Client: My target is a bacterial Lar-family restriction alleviation protein: MAEDKKHNCHVCGLYSEDLPWGKDGQSPTYIICDCCGVEFGNEDYTVESTKKYREEWIKKGAPWFISKAKPLNWSLERQLMNIPNKFK

The starting design is a 93-residue minibinder: QKLKLKNLIVKIISKDGSTIEQPVSEFEVSPSGKKSGLLVQKDSNGRVSVFIRDGELYAKFKDDNGDYVIKLLDEEDGTYKLNDKFTVEVRKQ

Structure prediction before any mutation:
Amino acid sequence: MAEDKKHNCHVCGLYSEDLPWGKDGQSPTYIICDCCGVEFGNEDYTVESTKKYREEWIKKGAPWFISKAKPLNWSLERQLMNIPNKFK
Amino acid sequence: QKLKLKNLIVKIISKDGSTIEQPVSEFEVSPSGKKSGLLVQKDSNGRVSVFIRDGELYAKFKDDNGDYVIKLLDEEDGTYKLNDKFTVEVRKQ
Repeated sequence: MAEDKKHNCHVCGLYSEDLPWGKDGQSPTYIICDCCGVEFGNEDYTVESTKKYREEWIKKGAPWFISKAKPLNWSLERQLMNIPNKFK
Repeated sequence: QKLKLKNLIVKIISKDGSTIEQPVSEFEVSPSGKKSGLLVQKDSNGRVSVFIRDGELYAKFKDDNGDYVIKLLDEEDGTYKLNDKFTVEVRKQ
């Protein structure tokens, strides 16, 4: 079940066409998430750092890093459902 | 969109004098091709990432208050002091 969400940012659940951590889940791409701004392989390196980054991001109002990428009917709660279970 | 950035060189300068430098044409492109490039400087002073998104150049960095992103260059080269510890230079080749 955790592998089913390899396309999703560990912090915010955003779907990424590129696998943030590769096919094996151990090969970080260092791509910056359009939504939460996390760098895949940096702030999401551990479960603890992922949760810490998420908490600070939500505390600031969950702003989109690339504001023009934000969908019109975006829901924070719905997107958080897509976080892989290990990182919830 | 890449054509404007193709002739640029990015240099990240730490206050400790260390630097890294890379032509934008050599930035890594994601396998999907939808996201491009990342140049990273990391040392004891922190971390700066310079990247391309939608044909524009950005820097991500942090200070004591959190993470920041700024857009670099609309049309010209320049020098961007990000915080006490890092400066980014962008210039034409």

Where do they meet?

Consultant: The binder's strands and loops cover the target's hydrophobic I31, I32, F65 and I66, along with its acidic E17, D18, D34, E39 and E43. All structures and effects on binding here are computed, not measured. Each variant mutates the template, meaning the best binder so far.

Client: Should I expect F51→Y to leave binding intact, or change it?

Consultant: The prediction is a change for the worse. Binder F51, on strand 4, rests against target I32 and F65. Tyrosine leaves no reliable pose, perhaps because its hydroxyl suits that greasy patch poorly.

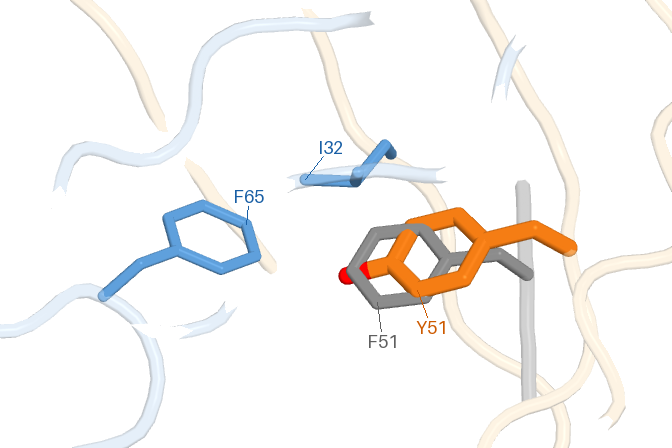
F51→Y beside target I32 and F65, with the old side chain gray, the new one orange and target residues blue. The close-ups each come from a single predicted structure, whose polar contacts are dashed; some don't hold up in repeat predictions, and the text doesn't count them.

Client: Is R47→Y a downgrade?

Consultant: No, a predicted lateral move, so the template stays. This strand 4 position loses its salt bridge to target E39 but still touches N42. The pose shifts, and binder K34 trades target E17 for D34, which may compensate.

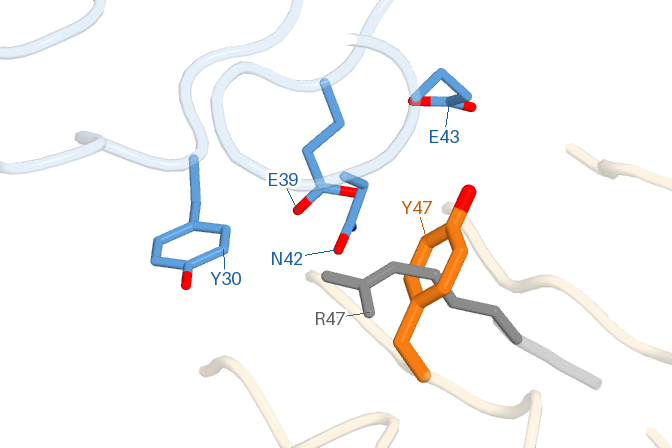
R47→Y with target Y30, E39, N42 and E43.

Client: How does P31→S change binding?

Consultant: It boosts predicted binding and becomes the template. The loop proline lay against target D18, which serine only grazes. Elsewhere, binder Y58 reaches target I66, and binder Y68 hydrogen-bonds to target E43. A more flexible loop may let the binder settle differently.

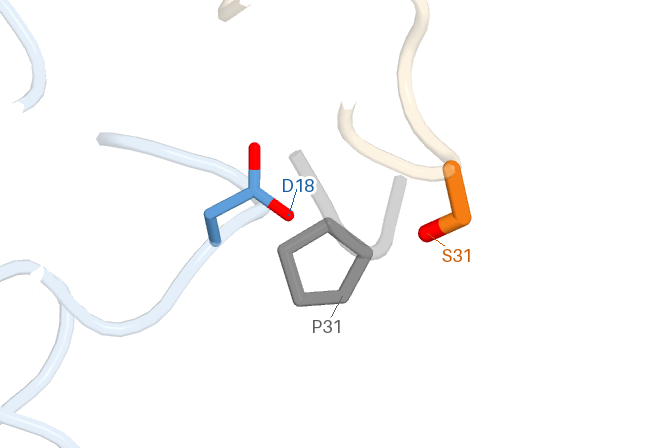
P31→S beside target D18.

Client: How does a variant with S32→V, L38→F and Y68→I compare?

Consultant: It is expected to bind far more weakly, with no dependable pose. Binder S32 and Y68 hydrogen-bonded to target D18 and E43 respectively, while binder L38 had no lasting contact. Losing both hydroxyls could matter, but no mutation is isolated.

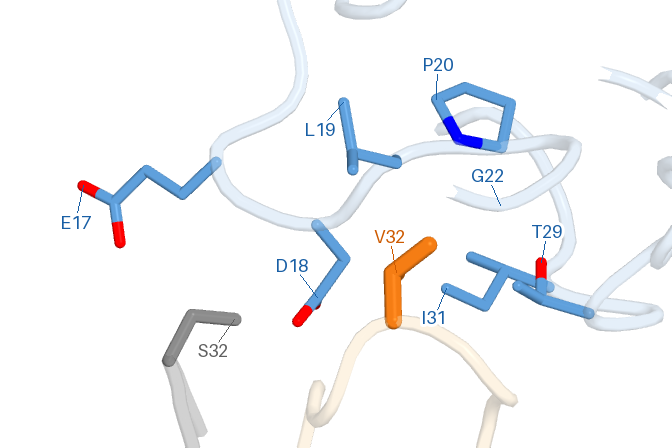
S32→V, laid onto the earlier pose, near target E17, D18 and I31.

Client: Is combining S31→L, K35→R and Y68→H deleterious?

Consultant: Yes, severely, in the prediction. Binder S31 skimmed target D18, binder K35 touched target I31, and binder Y68 met target E43, Y53 and F65. The pose becomes uncertain, and blame cannot be divided.

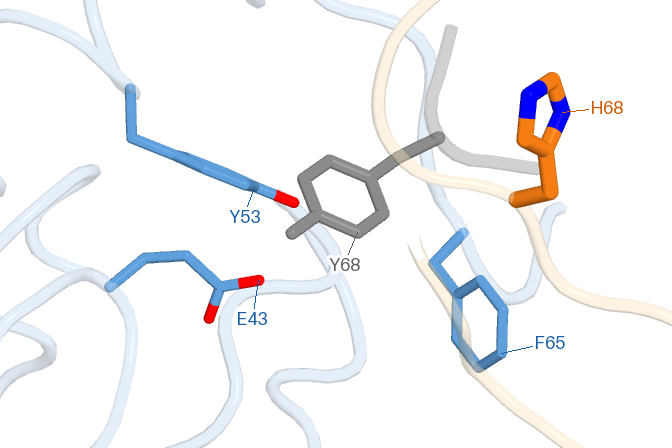
Y68→H with target E43, Y53 and F65.

Client: Would D67→M leave binding intact?

Consultant: No, predicted binding gets far worse, with no settled pose. Binder D67, on strand 6, hardly reached target K60, so its contacts do not explain the drop.

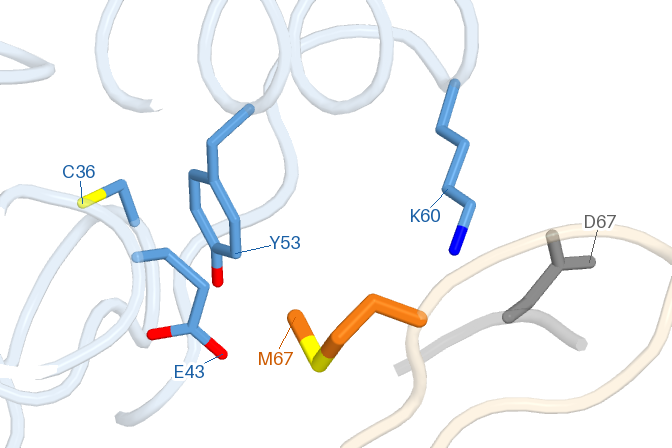
D67→M among target C36, E43, Y53 and K60.

Client: Should I consider I70→V a downgrade?

Consultant: Yes, a large predicted one. Binder I70, also on strand 6, leaned on target F65 and I66. Valine is one carbon smaller and may fill that space poorly, though there is no trustworthy pose to confirm it.

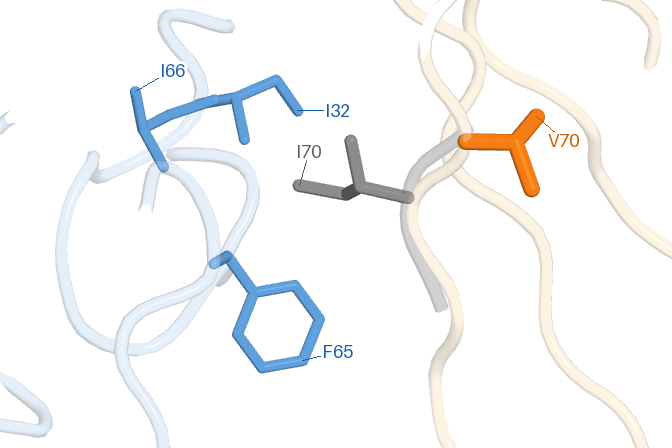
I70→V, laid onto the earlier pose, near target I32, F65 and I66.

Client: What do K6→S, L38→P and D54→Y do together?

Consultant: They greatly boost predicted binding, and all enter the template. None of these loop positions had a stable target contact. Now binder P38 meets target Y30, while binder Y54 hydrogen-bonds to target D34 and touches A69. Binder S6 stays uninvolved. Either new contact could contribute; this variant cannot separate them.

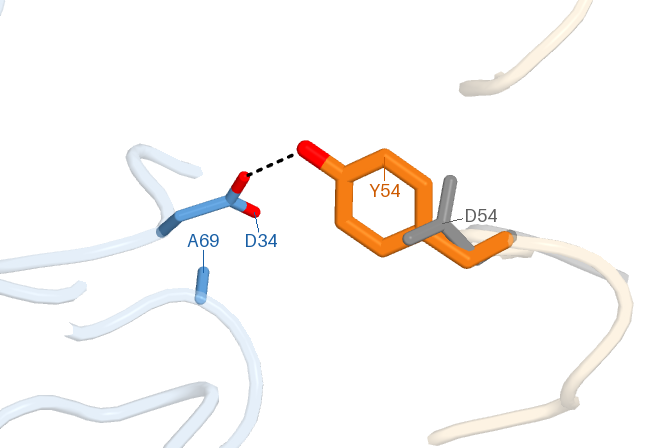
D54→Y with target D34 and A69.

Client: How does the K35→W variant bind?

Consultant: More tightly, as modelled, so it becomes the template. This loop position exchanges a salt bridge with target D34 for packing against I31 and I32. Covering those hydrophobic side chains with a broad ring seems to outweigh the lost polar contacts.

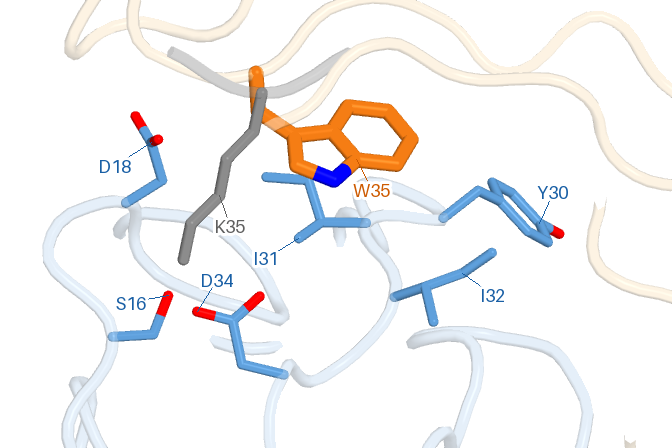
K35→W near target Y30, I31, I32 and D34.

Client: Is Y54→E deleterious?

Consultant: Yes, predicted binding falls sharply. The tyrosine hydrogen-bonded to target D34 and nestled against I66, K68 and A69. Glutamate holds none of these, and target D34 may repel it.

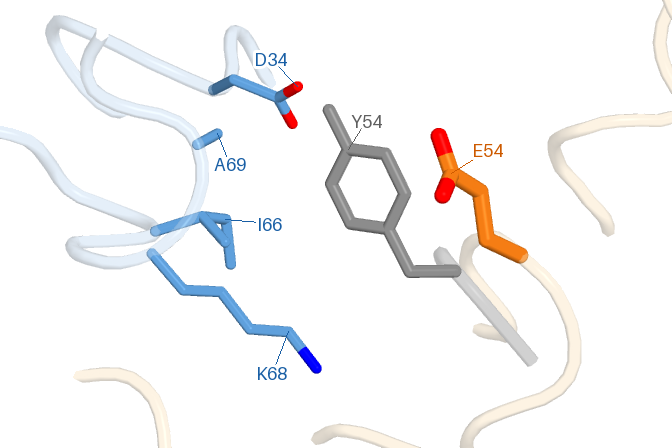
Y54→E with target D34, I66, K68 and A69.

Client: Should I expect Y54→D to change binding?

Consultant: Yes, the computed result is much worse. Aspartate likewise loses the tyrosine's hydrogen bond and packing. Because it restores the starting residue at this position alone, it shows that binder Y54 matters in its own right.

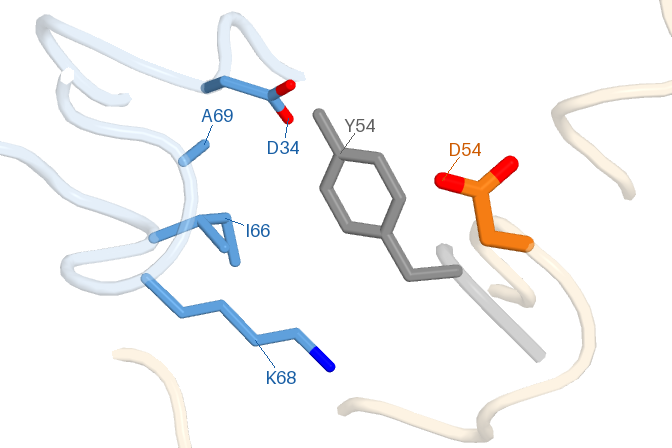
Y54→D with target D34, I66, K68 and A69.

Client: Does K60→L count as a downgrade?

Consultant: Yes, a steep predicted one. Binder K60, on strand 5, touched target I32 and F65, hydrogen-bonded to the G37 backbone and formed a salt bridge with E43. Leucine retains only the I32 contact, suggesting that lysine's reach and charged tip matter.

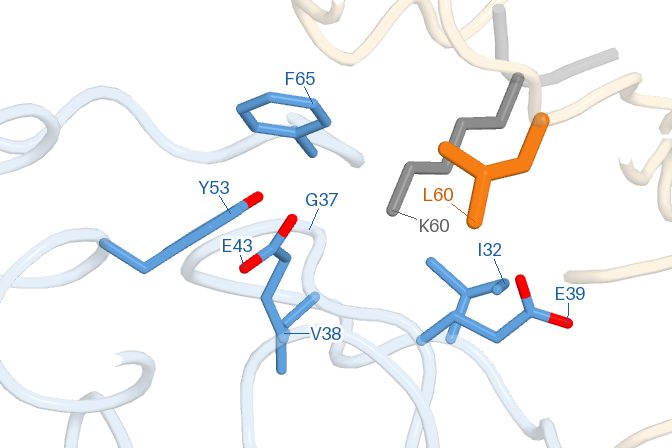
K60→L among target I32, G37, E43 and F65.

Client: Briefly, what does K60→E do?

Consultant: It badly erodes predicted binding and leaves no credible pose. Glutamate cannot donate lysine's hydrogen bond to target G37, and would probably repel target E43.

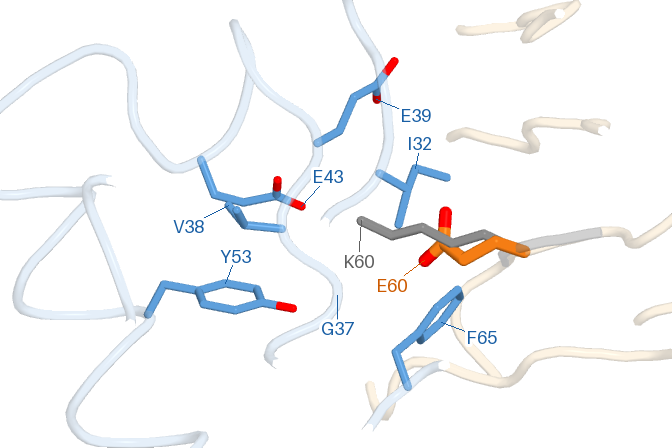
K60→E among target I32, G37, E43 and F65.

Client: How does the F51→Y, Y54→D and N65→S variant compare with the template?

Consultant: Its modelled binding is far weaker. Binder Y51 keeps target I32 but loses I66, binder D54 loses the tyrosine's contacts, and binder S65 lacks the backbone hydrogen bond to target K60. Y54→D was very costly alone, so it may be enough to explain this.

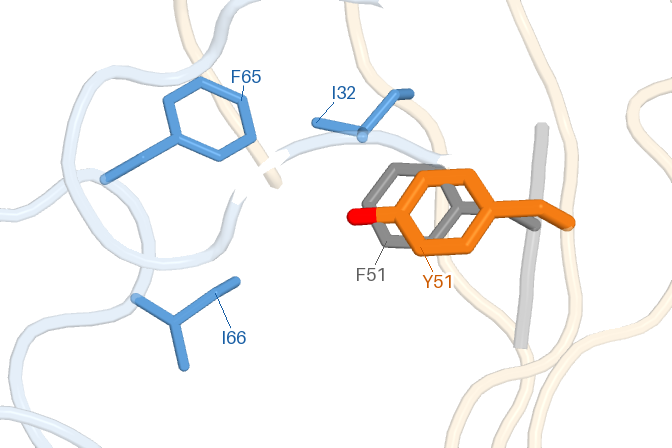
F51→Y with target I32, F65 and I66.

Client: Are W35→V, R47→Y and N65→K deleterious together?

Consultant: Yes, strongly so by prediction. Binder V35 lets go of target I31 and I32, and binder K65 of target K60. Binder Y47 replaces the salt bridge to target E39 with a hydrogen bond and packing. R47→Y was about neutral on an earlier template, which tentatively points to the other two.

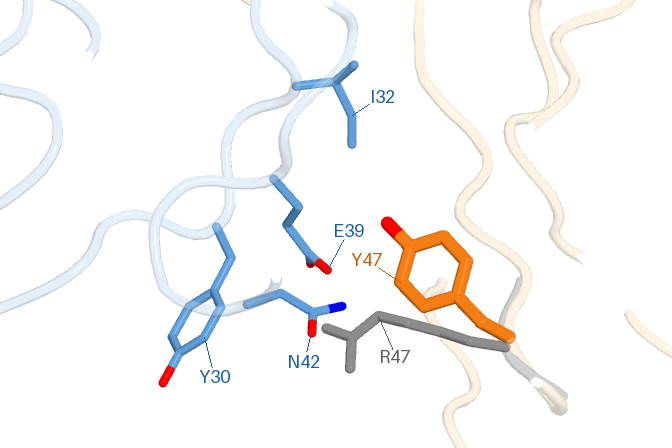
R47→Y near target Y30, I32, E39 and N42.

Client: Would F51→L, N65→F and D67→L leave binding intact?

Consultant: No, expect a large change for the worse, with the pose unresolved. Binder F51 covered target I32 and I66, while binder N65 and D67 hydrogen-bonded to target K60 and Y53 respectively. Disturbing any of these could be responsible.

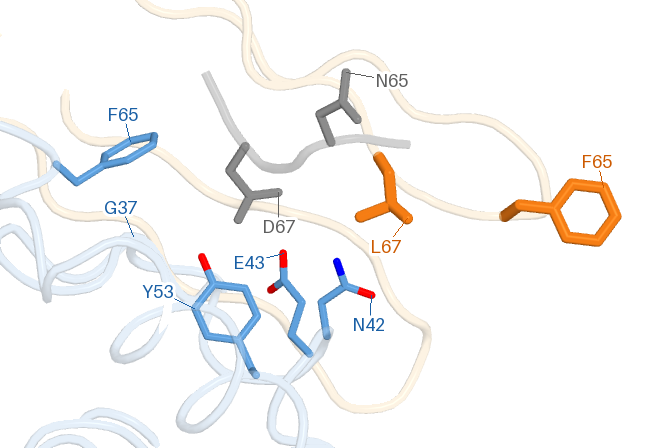
D67→L and N65→F, laid onto the earlier pose, near target E43, Y53 and F65.

Client: Is S49→E a step down?

Consultant: Yes, a big one in the predictions. Binder S49, on strand 4, hydrogen-bonded to target E39. Glutamate instead presses a negative charge against that acid, making repulsion the likely cause.

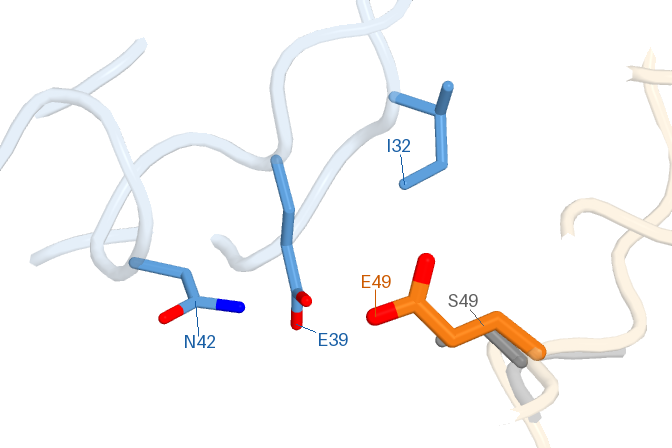
S49→E with target I32, E39 and N42.

Client: How does E56→S affect binding?

Consultant: It greatly erodes computed binding. Binder E56, on strand 5, formed a salt bridge with target K68, which serine scarcely reaches. The bridge from binder K62 to target E43 also disappears, as does packing against target E17, so the damage may spread beyond one pair.

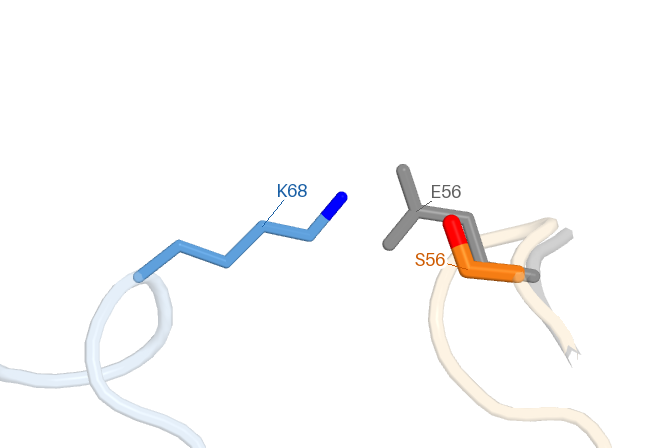
E56→S beside target K68.

Client: Which design is best overall?

Consultant: The one carrying K6→S, P31→S, K35→W, L38→P and D54→Y. It is predicted to bind far better than the start, with a confidently modelled interface.

Its sequence is: QKLKLSNLIVKIISKDGSTIEQPVSEFEVSSSGKWSGPLVQKDSNGRVSVFIRYGELYAKFKDDNGDYVIKLLDEEDGTYKLNDKFTVEVRKQ

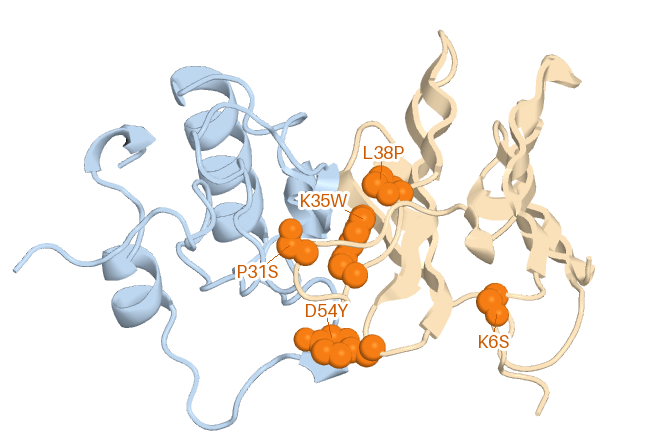
The final complex, with the target pale blue, the binder pale orange and side chains that differ from the start as orange spheres.

Client: What does this target want from a binder?

Consultant: The predictions favor aromatic cover for its hydrophobic residues: binder W35 on target I31 and I32, binder F51 on target I32 and I66, and binder Y54 on target I66, K68 and A69, with a hydrogen bond to D34. Binder P38 adds contact with target Y30, though its contribution is never isolated.

Around that patch, they favor matched polar partners: binder K60 for target E43 and the G37 backbone, a small hydroxyl at binder 49 for target E39, and an acid at binder 56 for target K68. Serine is preferred to proline at binder 31, in the loop facing target D18.

On the binder, they argue against acids at 49, 54 or 60, tyrosine at 51, valine at 70, and hydrophobic swaps such as K60→L or D67→M.